Interviewer: The target is a DUF4287 domain-containing protein from Actinomycetes, with this sequence: MPVTHSPEVHAKLIERIPAVTGRGLHEWFDALDQGPGLLRCSDRAYWLADEYGLPPWYAQALVTEYDRRRRNRSIPAPRRADERSPESA

The starting design is an 81-residue minibinder: MPKAVRDAMRYMERQFRLLVNDPDASVRDLKWFAENTDNVAEFVEDEANDTAEDRFKARLYKRRLRFFKRVIERIIRRKLN

Backbone model:
Amino acid sequence: MPVTHSPEVHAKLIERIPAVTGRGLHEWFDALDQGPGLLRCSDRAYWLADEYGLPPWYAQALVTEYDRRRRNRSIPAPRRADERSPESA
Amino acid sequence: MPKAVRDAMRYMERQFRLLVNDPDASVRDLKWFAENTDNVAEFVEDEANDTAEDRFKARLYKRRLRFFKRVIERIIRRKLN
Repeated sequence: MPVTHSPEVHAKLIERIPAVTGRGLHEWFDALDQGPGLLRCSDRAYWLADEYGLPPWYAQALVTEYDRRRRNRSIPAPRRADERSPESA
Repeated sequence: MPKAVRDAMRYMERQFRLLVNDPDASVRDLKWFAENTDNVAEFVEDEANDTAEDRFKARLYKRRLRFFKRVIERIIRRKLN
């Protein structure tokens, strides 16, 4: 199971996604919104890589950033009830 | 060498050790890592400073990533055979 990147790696990956992939960050977030409701972060990253050809190096960072922004925008009752497996911290 | 590049290499070394020491690692996770070695090699090339020192270090990092990939691909073959 993938572990999270250092903040420096993560920031660089997010910065590079538009140039590397030809899609803006929000276009990728829209794809995740429309995608299957996979519980594990790694499974969503694999799905992006398989379905859109997103290089694995970037797929994990993208899913992590998507989850981070959703978590930071609001903190309702625990959202893990139906969507996330425990991930390394 | 930029910190992001050094951190990426530390991440890959840690992942390599975890995978080679886990007899139950799935073929999917092993293949994911193998493809990551290629992606990280490109990242190293793109993000290294344009100096002779960093060009040399990047070559060493890319050689190490190729070694990781060869070992992981051998493990994959054993699991599929």

Designer: Every structure and outcome here comes from computational predictions of the interface, not from measurement.

Interviewer: Should I expect the binder edit D7I to leave binding intact, or change it?

Designer: Change it, much for the worse, in the prediction. The binder's D7, on helix 1, hydrogen-bonds to the target's S6 and rests against it. Isoleucine's side chain cannot make that bond, which may be why the variant finds no reliable placement.

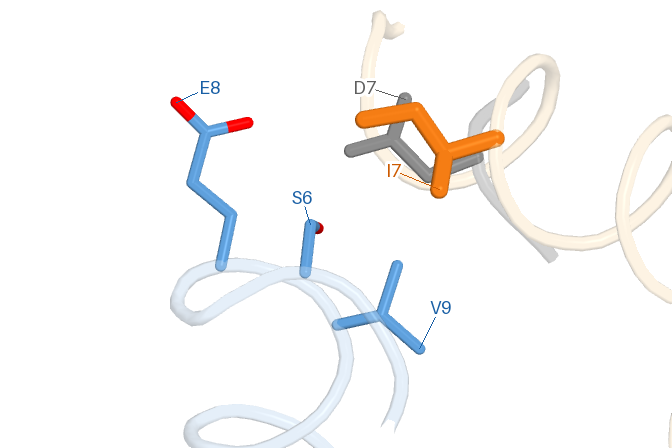
D7I near the target's S6, E8 and V9, with the old side chain gray, the new one orange and target residues blue. Dashes in these pictures mark polar contacts in a single prediction; some don't hold up in repeat predictions, and the text doesn't count them.

Interviewer: Is the D7N variant worth pursuing for binding?

Designer: No, it is predicted to bind worse. Asparagine keeps the bond to the target's S6 and replaces a like-charge encounter with its E8 by a hydrogen bond. That looks favorable, so the contacts don't explain the loss. D7 stays.

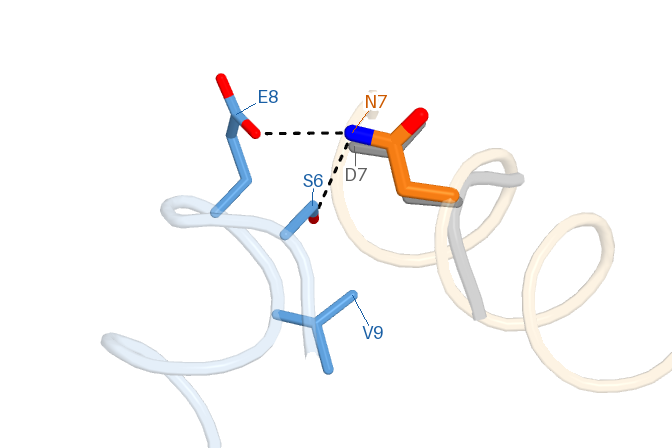
D7N beside the target's S6, E8 and V9.

Interviewer: Is the interaction likely to be reinforced by W32I with E47Q?

Designer: No, it is predicted to be badly undermined. On binder helix 2, W32 spreads over the target's A45, Y46, A49, P56 and A59, while E47 forms salt bridges with its K12 and R16. The variant lacks both the broad ring and the charge, and has no dependable pose. Either loss could be responsible.

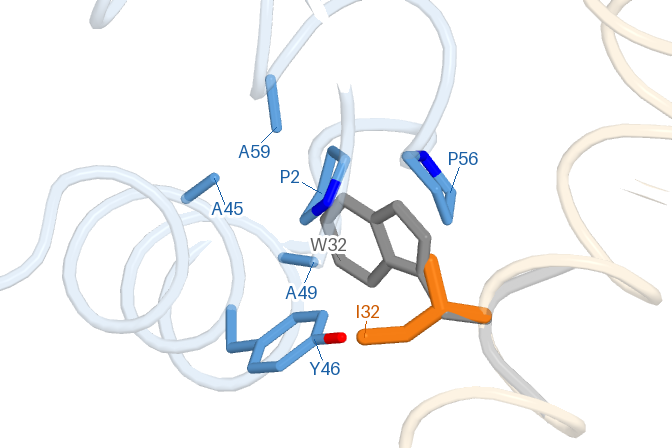
W32I, laid onto the earlier design's pose, among the target's A45, Y46, A49, P56 and A59.

Interviewer: For binding, is R28S with E47L an upgrade or a downgrade?

Designer: A large predicted downgrade. The binder's R28 lies against the target's Y46, which serine may be too short to reach, and leucine cannot form salt bridges with the target's K12 and R16. The complex becomes too uncertain to read, and the two effects can't be separated.

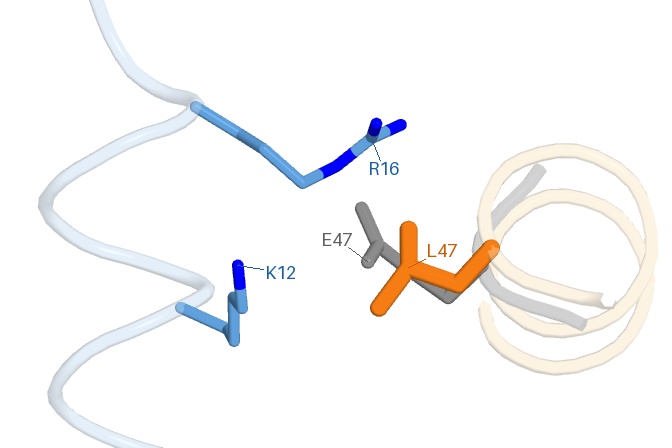
E47L facing the target's K12 and R16.

Interviewer: If we swap in E35A and N39Q, does the binder hold on any differently?

Designer: Yes, it is predicted to hold on better. On helix 2, alanine only grazes the target's P56, where glutamate rests against it. The longer glutamine keeps asparagine's contact with the target's W57 and also reaches P55. That reach may help, though this trial isolates neither edit. The variant becomes the incumbent, the design that further edits build on.

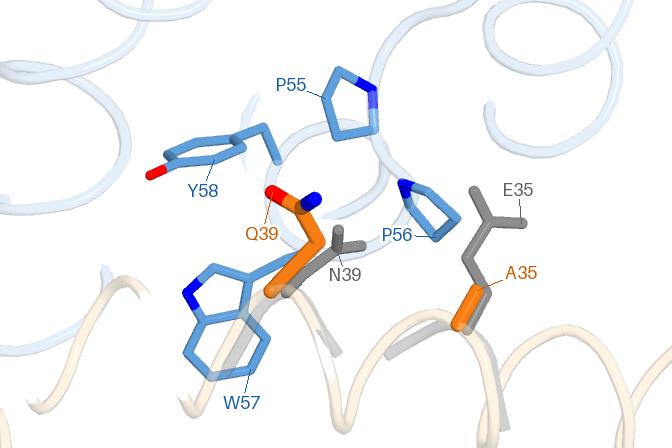
N39Q and E35A alongside the target's P55, P56, W57 and Y58.

Interviewer: If D7R and R28W were made, would you call the result a stronger or weaker binder?

Designer: Far weaker, as modelled, with no trustworthy arrangement on the target. Arginine might seem a match for the target's E8, but it replaces the aspartate that bonds to S6, while tryptophan puts a rigid ring by the target's Y46. The earlier trials make D7R a suspect without clearing R28W.

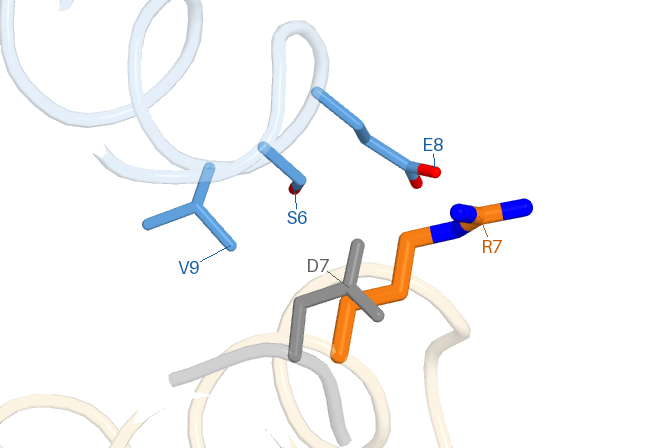
D7R near the target's S6, E8 and V9.

Interviewer: Should I expect Q39I with F43Y to leave binding intact, or change it?

Designer: Expect a change for the worse. Isoleucine adds the target's P56 and Y58 to glutamine's contacts, and tyrosine, a turn along helix 2, meets the target's K12, L13, R16 and W57 just as phenylalanine does. But the binder's Y11, W32 and N36 lose the target's W57, A59 and P56, respectively. A local gain may be disturbing the wider fit.

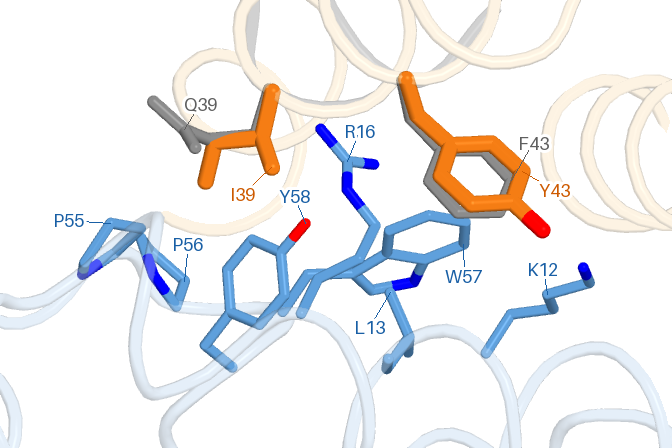
F43Y and Q39I with the target's K12, L13, R16 and P55 through Y58.

Interviewer: Is the Y11E variant worth pursuing?

Designer: Yes, it is predicted to bind better. On helix 1, tyrosine leans on the target's H5 and W57. Glutamate gives up W57 but stays against H5, hydrogen-bonding to it and to the backbone of S6. Those bonds seem to outweigh some lost packing, as the binder's W32 trades the target's A49 and A59 for Q60, and the binder's N36 leaves P56. Y11E joins the incumbent.

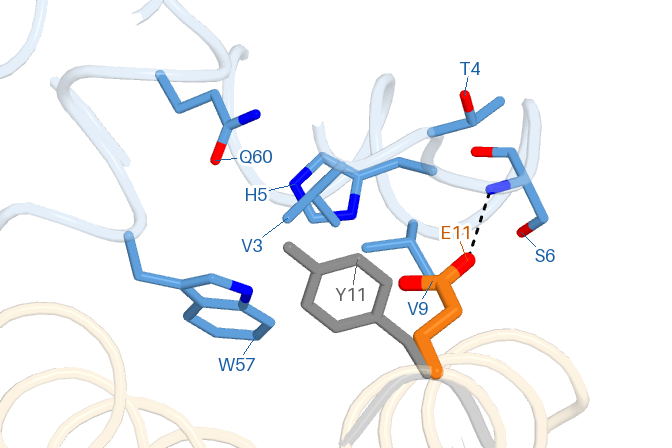
Y11E among the target's V3, H5, S6 and W57.

Interviewer: Is the interaction likely to be reinforced by Q39I with F43L?

Designer: No, the prediction has it undermined. Isoleucine adds the target's Y58, but leucine keeps only its K12 and R16, losing phenylalanine's contact with W57. The binder's M12 and N36 pick up the target's W57 and P56, respectively, while its R28 loses a salt bridge to the target's D43. The missing ring may matter, but Q39I appears in two losing pairs and could be at fault.

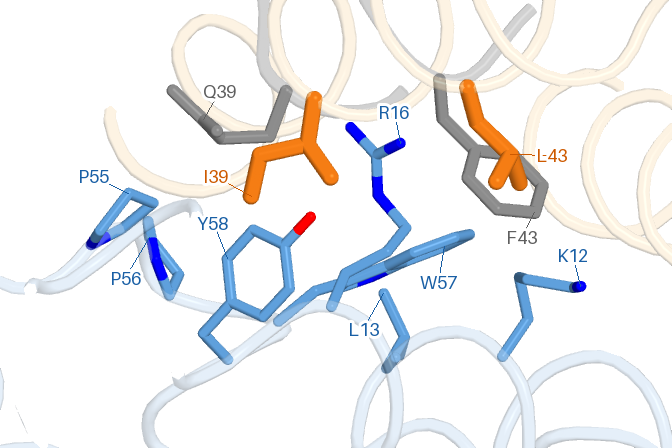
Q39I and F43L with the target's K12, R16, P55, W57 and Y58.

Interviewer: Is D29L an upgrade or a downgrade?

Designer: Neither; it is computed to be a sideways move. In the incumbent, D29 on helix 2 hydrogen-bonds to the backbone of the target's M1, and leucine lies against M1 instead. The binder's R28 and W32 lose the target's D43 and Q60, respectively, at no evident net cost. D29 stays.

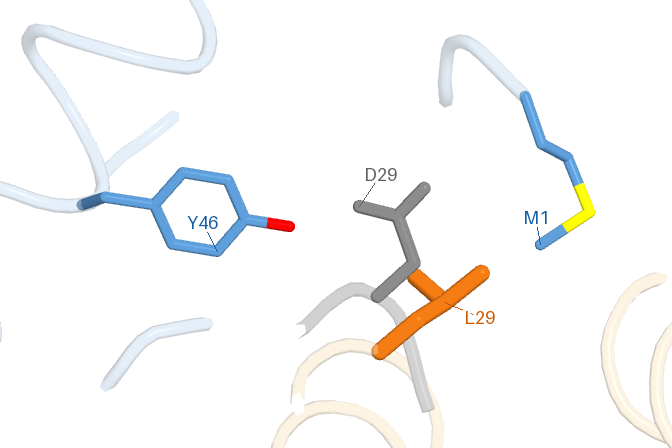
D29L near the target's M1 and Y46.

Interviewer: If we swap in E47R, does the binder hold on any differently?

Designer: Yes, its predicted hold drops sharply, and no convincing complex emerges. Glutamate pairs with the target's K12 and R16, whereas arginine would bring a third positive charge to them. This edit comes alone, so it is the clearest sign that the patch favors an acidic partner.

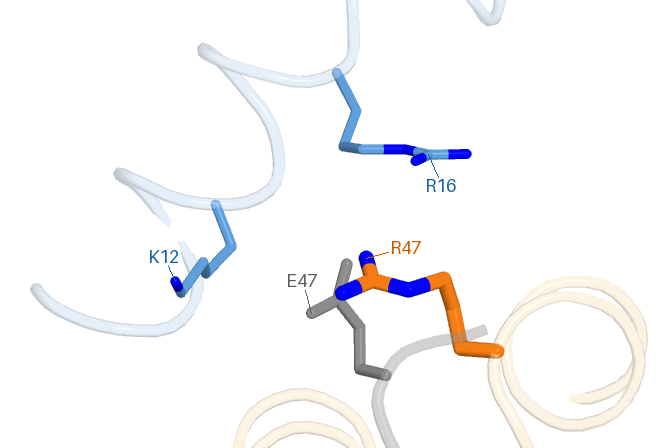
E47R facing the target's K12 and R16.

Interviewer: With D29M, would you call the binder stronger or weaker?

Designer: Neither; it is predicted to be comparable. Like leucine, methionine exchanges the backbone hydrogen bond for packing against the target's M1, and the binder's R28 again loses the target's D43. The position seems tolerant of either chemistry, and the incumbent stands.

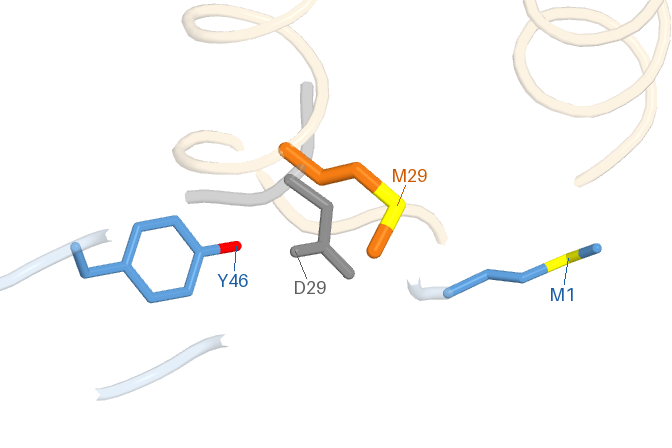
D29M near the target's M1 and Y46.

Interviewer: Should I expect N36M to leave binding intact, or change it?

Designer: Expect a change for the better. The binder's N36, on helix 2, touches the target's W57 and hydrogen-bonds to its backbone. Methionine gives up that bond but covers both P56 and W57, while the binder's W32 regains the target's A49 and A59 in place of Q60. A flexible nonpolar chain plausibly suits these two rings better than an amide does. N36M is carried forward.

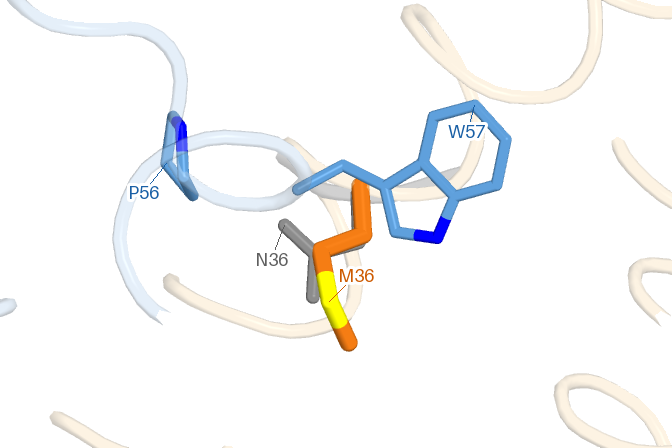
N36M against the target's P56 and W57.

Interviewer: Is the E11F variant worth pursuing?

Designer: No, its predicted binding is far worse. Phenylalanine touches the target's V3 and H5 but cannot make glutamate's hydrogen bonds to H5 and the S6 backbone. The binder's M36 also slips off the target's P56. Glutamate now comes out ahead of two aromatic residues, suggesting that this loop rewards hydrogen bonding over ring packing.

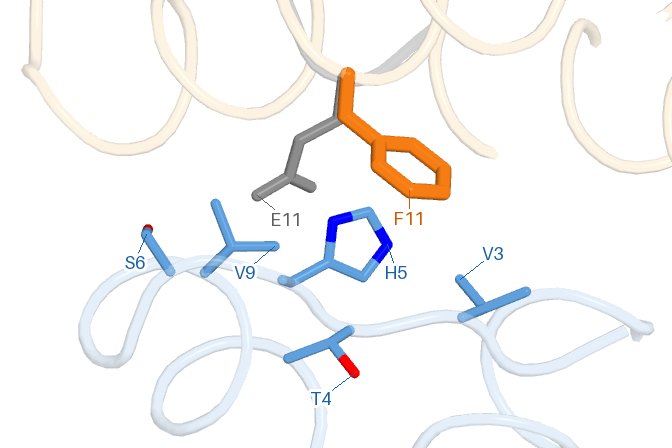
E11F beside the target's V3, H5 and S6.

Interviewer: Is the interaction likely to be reinforced by Q15V?

Designer: No, the prediction leaves it about as is. The binder's Q15, on helix 1, touches the target's M1 and hydrogen-bonds to its backbone. Valine loses the bond but meets both M1 and V3, and the binder's D29 also settles against M1. The packing may offset the missing bond. The incumbent keeps Q15.

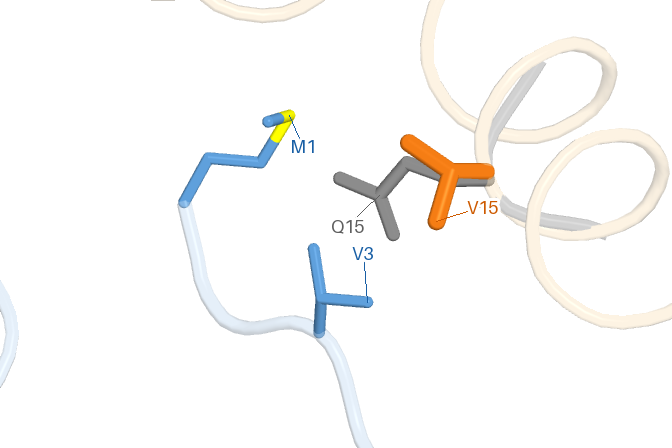
Q15V beside the target's M1 and V3.

Interviewer: For binding, is E73L an upgrade or a downgrade?

Designer: Neither, as modelled. Position 73 is on binder helix 3, where neither glutamate nor leucine makes lasting contact with the target, which probably explains the indifference. The edit is not kept.

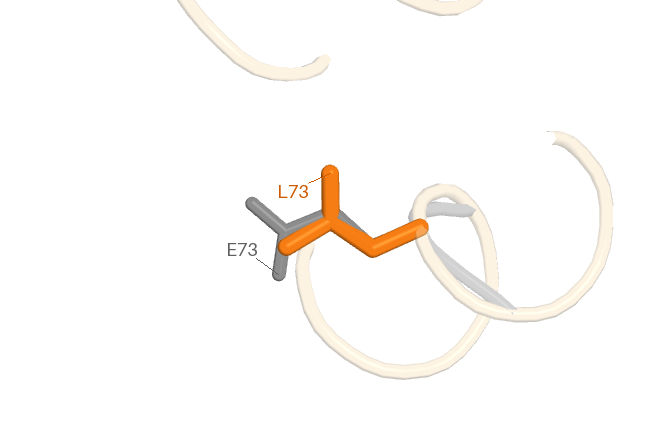
E73L, with no target residue close enough to be drawn.

Interviewer: If we swap in Q15A and I76V, does the binder hold on any differently?

Designer: Yes, its predicted hold weakens. Alanine touches the target's V3 but loses both the bond and the packing with M1. The binder's D29 gains both with M1, and its A8 meets the target's V9, apparently without compensating. Alanine may be too small to do what valine does. However, I76V on helix 3, though it has no stable target contact, could alter the binder's own packing.

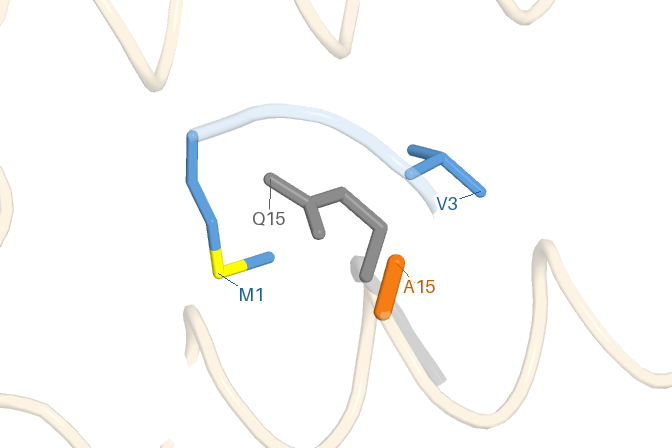
Q15A beside the target's M1 and V3.

Interviewer: Which design comes out best overall?

Designer: The incumbent carrying Y11E, E35A, N36M and N39Q. It is predicted to bind far better than the start, with a confidently modelled interface: MPKAVRDAMREMERQFRLLVNDPDASVRDLKWFAAMTDQVAEFVEDEANDTAEDRFKARLYKRRLRFFKRVIERIIRRKLN

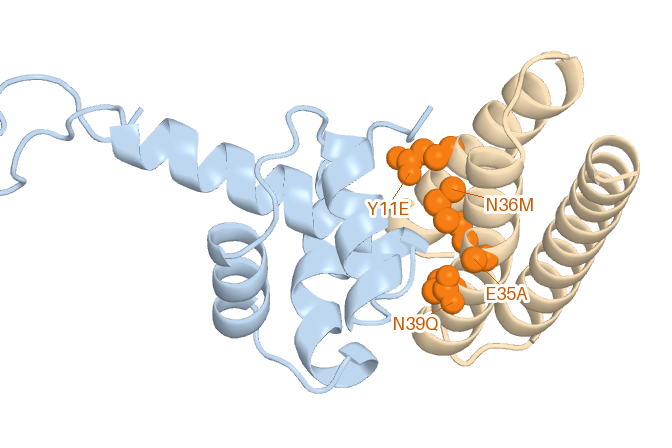
The whole final complex, with the target pale blue, the binder pale orange and side chains that differ from the start as orange spheres.

Interviewer: What does this target want from a binder?

Designer: The predictions favor a nonpolar center flanked by polar contacts. The target's W57 is surrounded by the binder's A8, M36, Q39, V40 and F43, and its P56 by the binder's W32, A35 and M36. Methionine is preferred to asparagine at 36, and A35 with Q39 is favored as a pair. W32 and F43 look worth keeping, although they are only ever changed alongside other edits.

Around that center, the predictions favor three acidic binder residues: D7 for the target's S6, E11 for its H5 and the S6 backbone, and E47 for its K12 and R16. Binder positions 29 and 73 tolerate the nonpolar residues tried, and 15 accepts valine, all without gain. The changes to avoid are a positive charge at 47, an aromatic ring at 11, and replacing D7, even with something as similar as asparagine.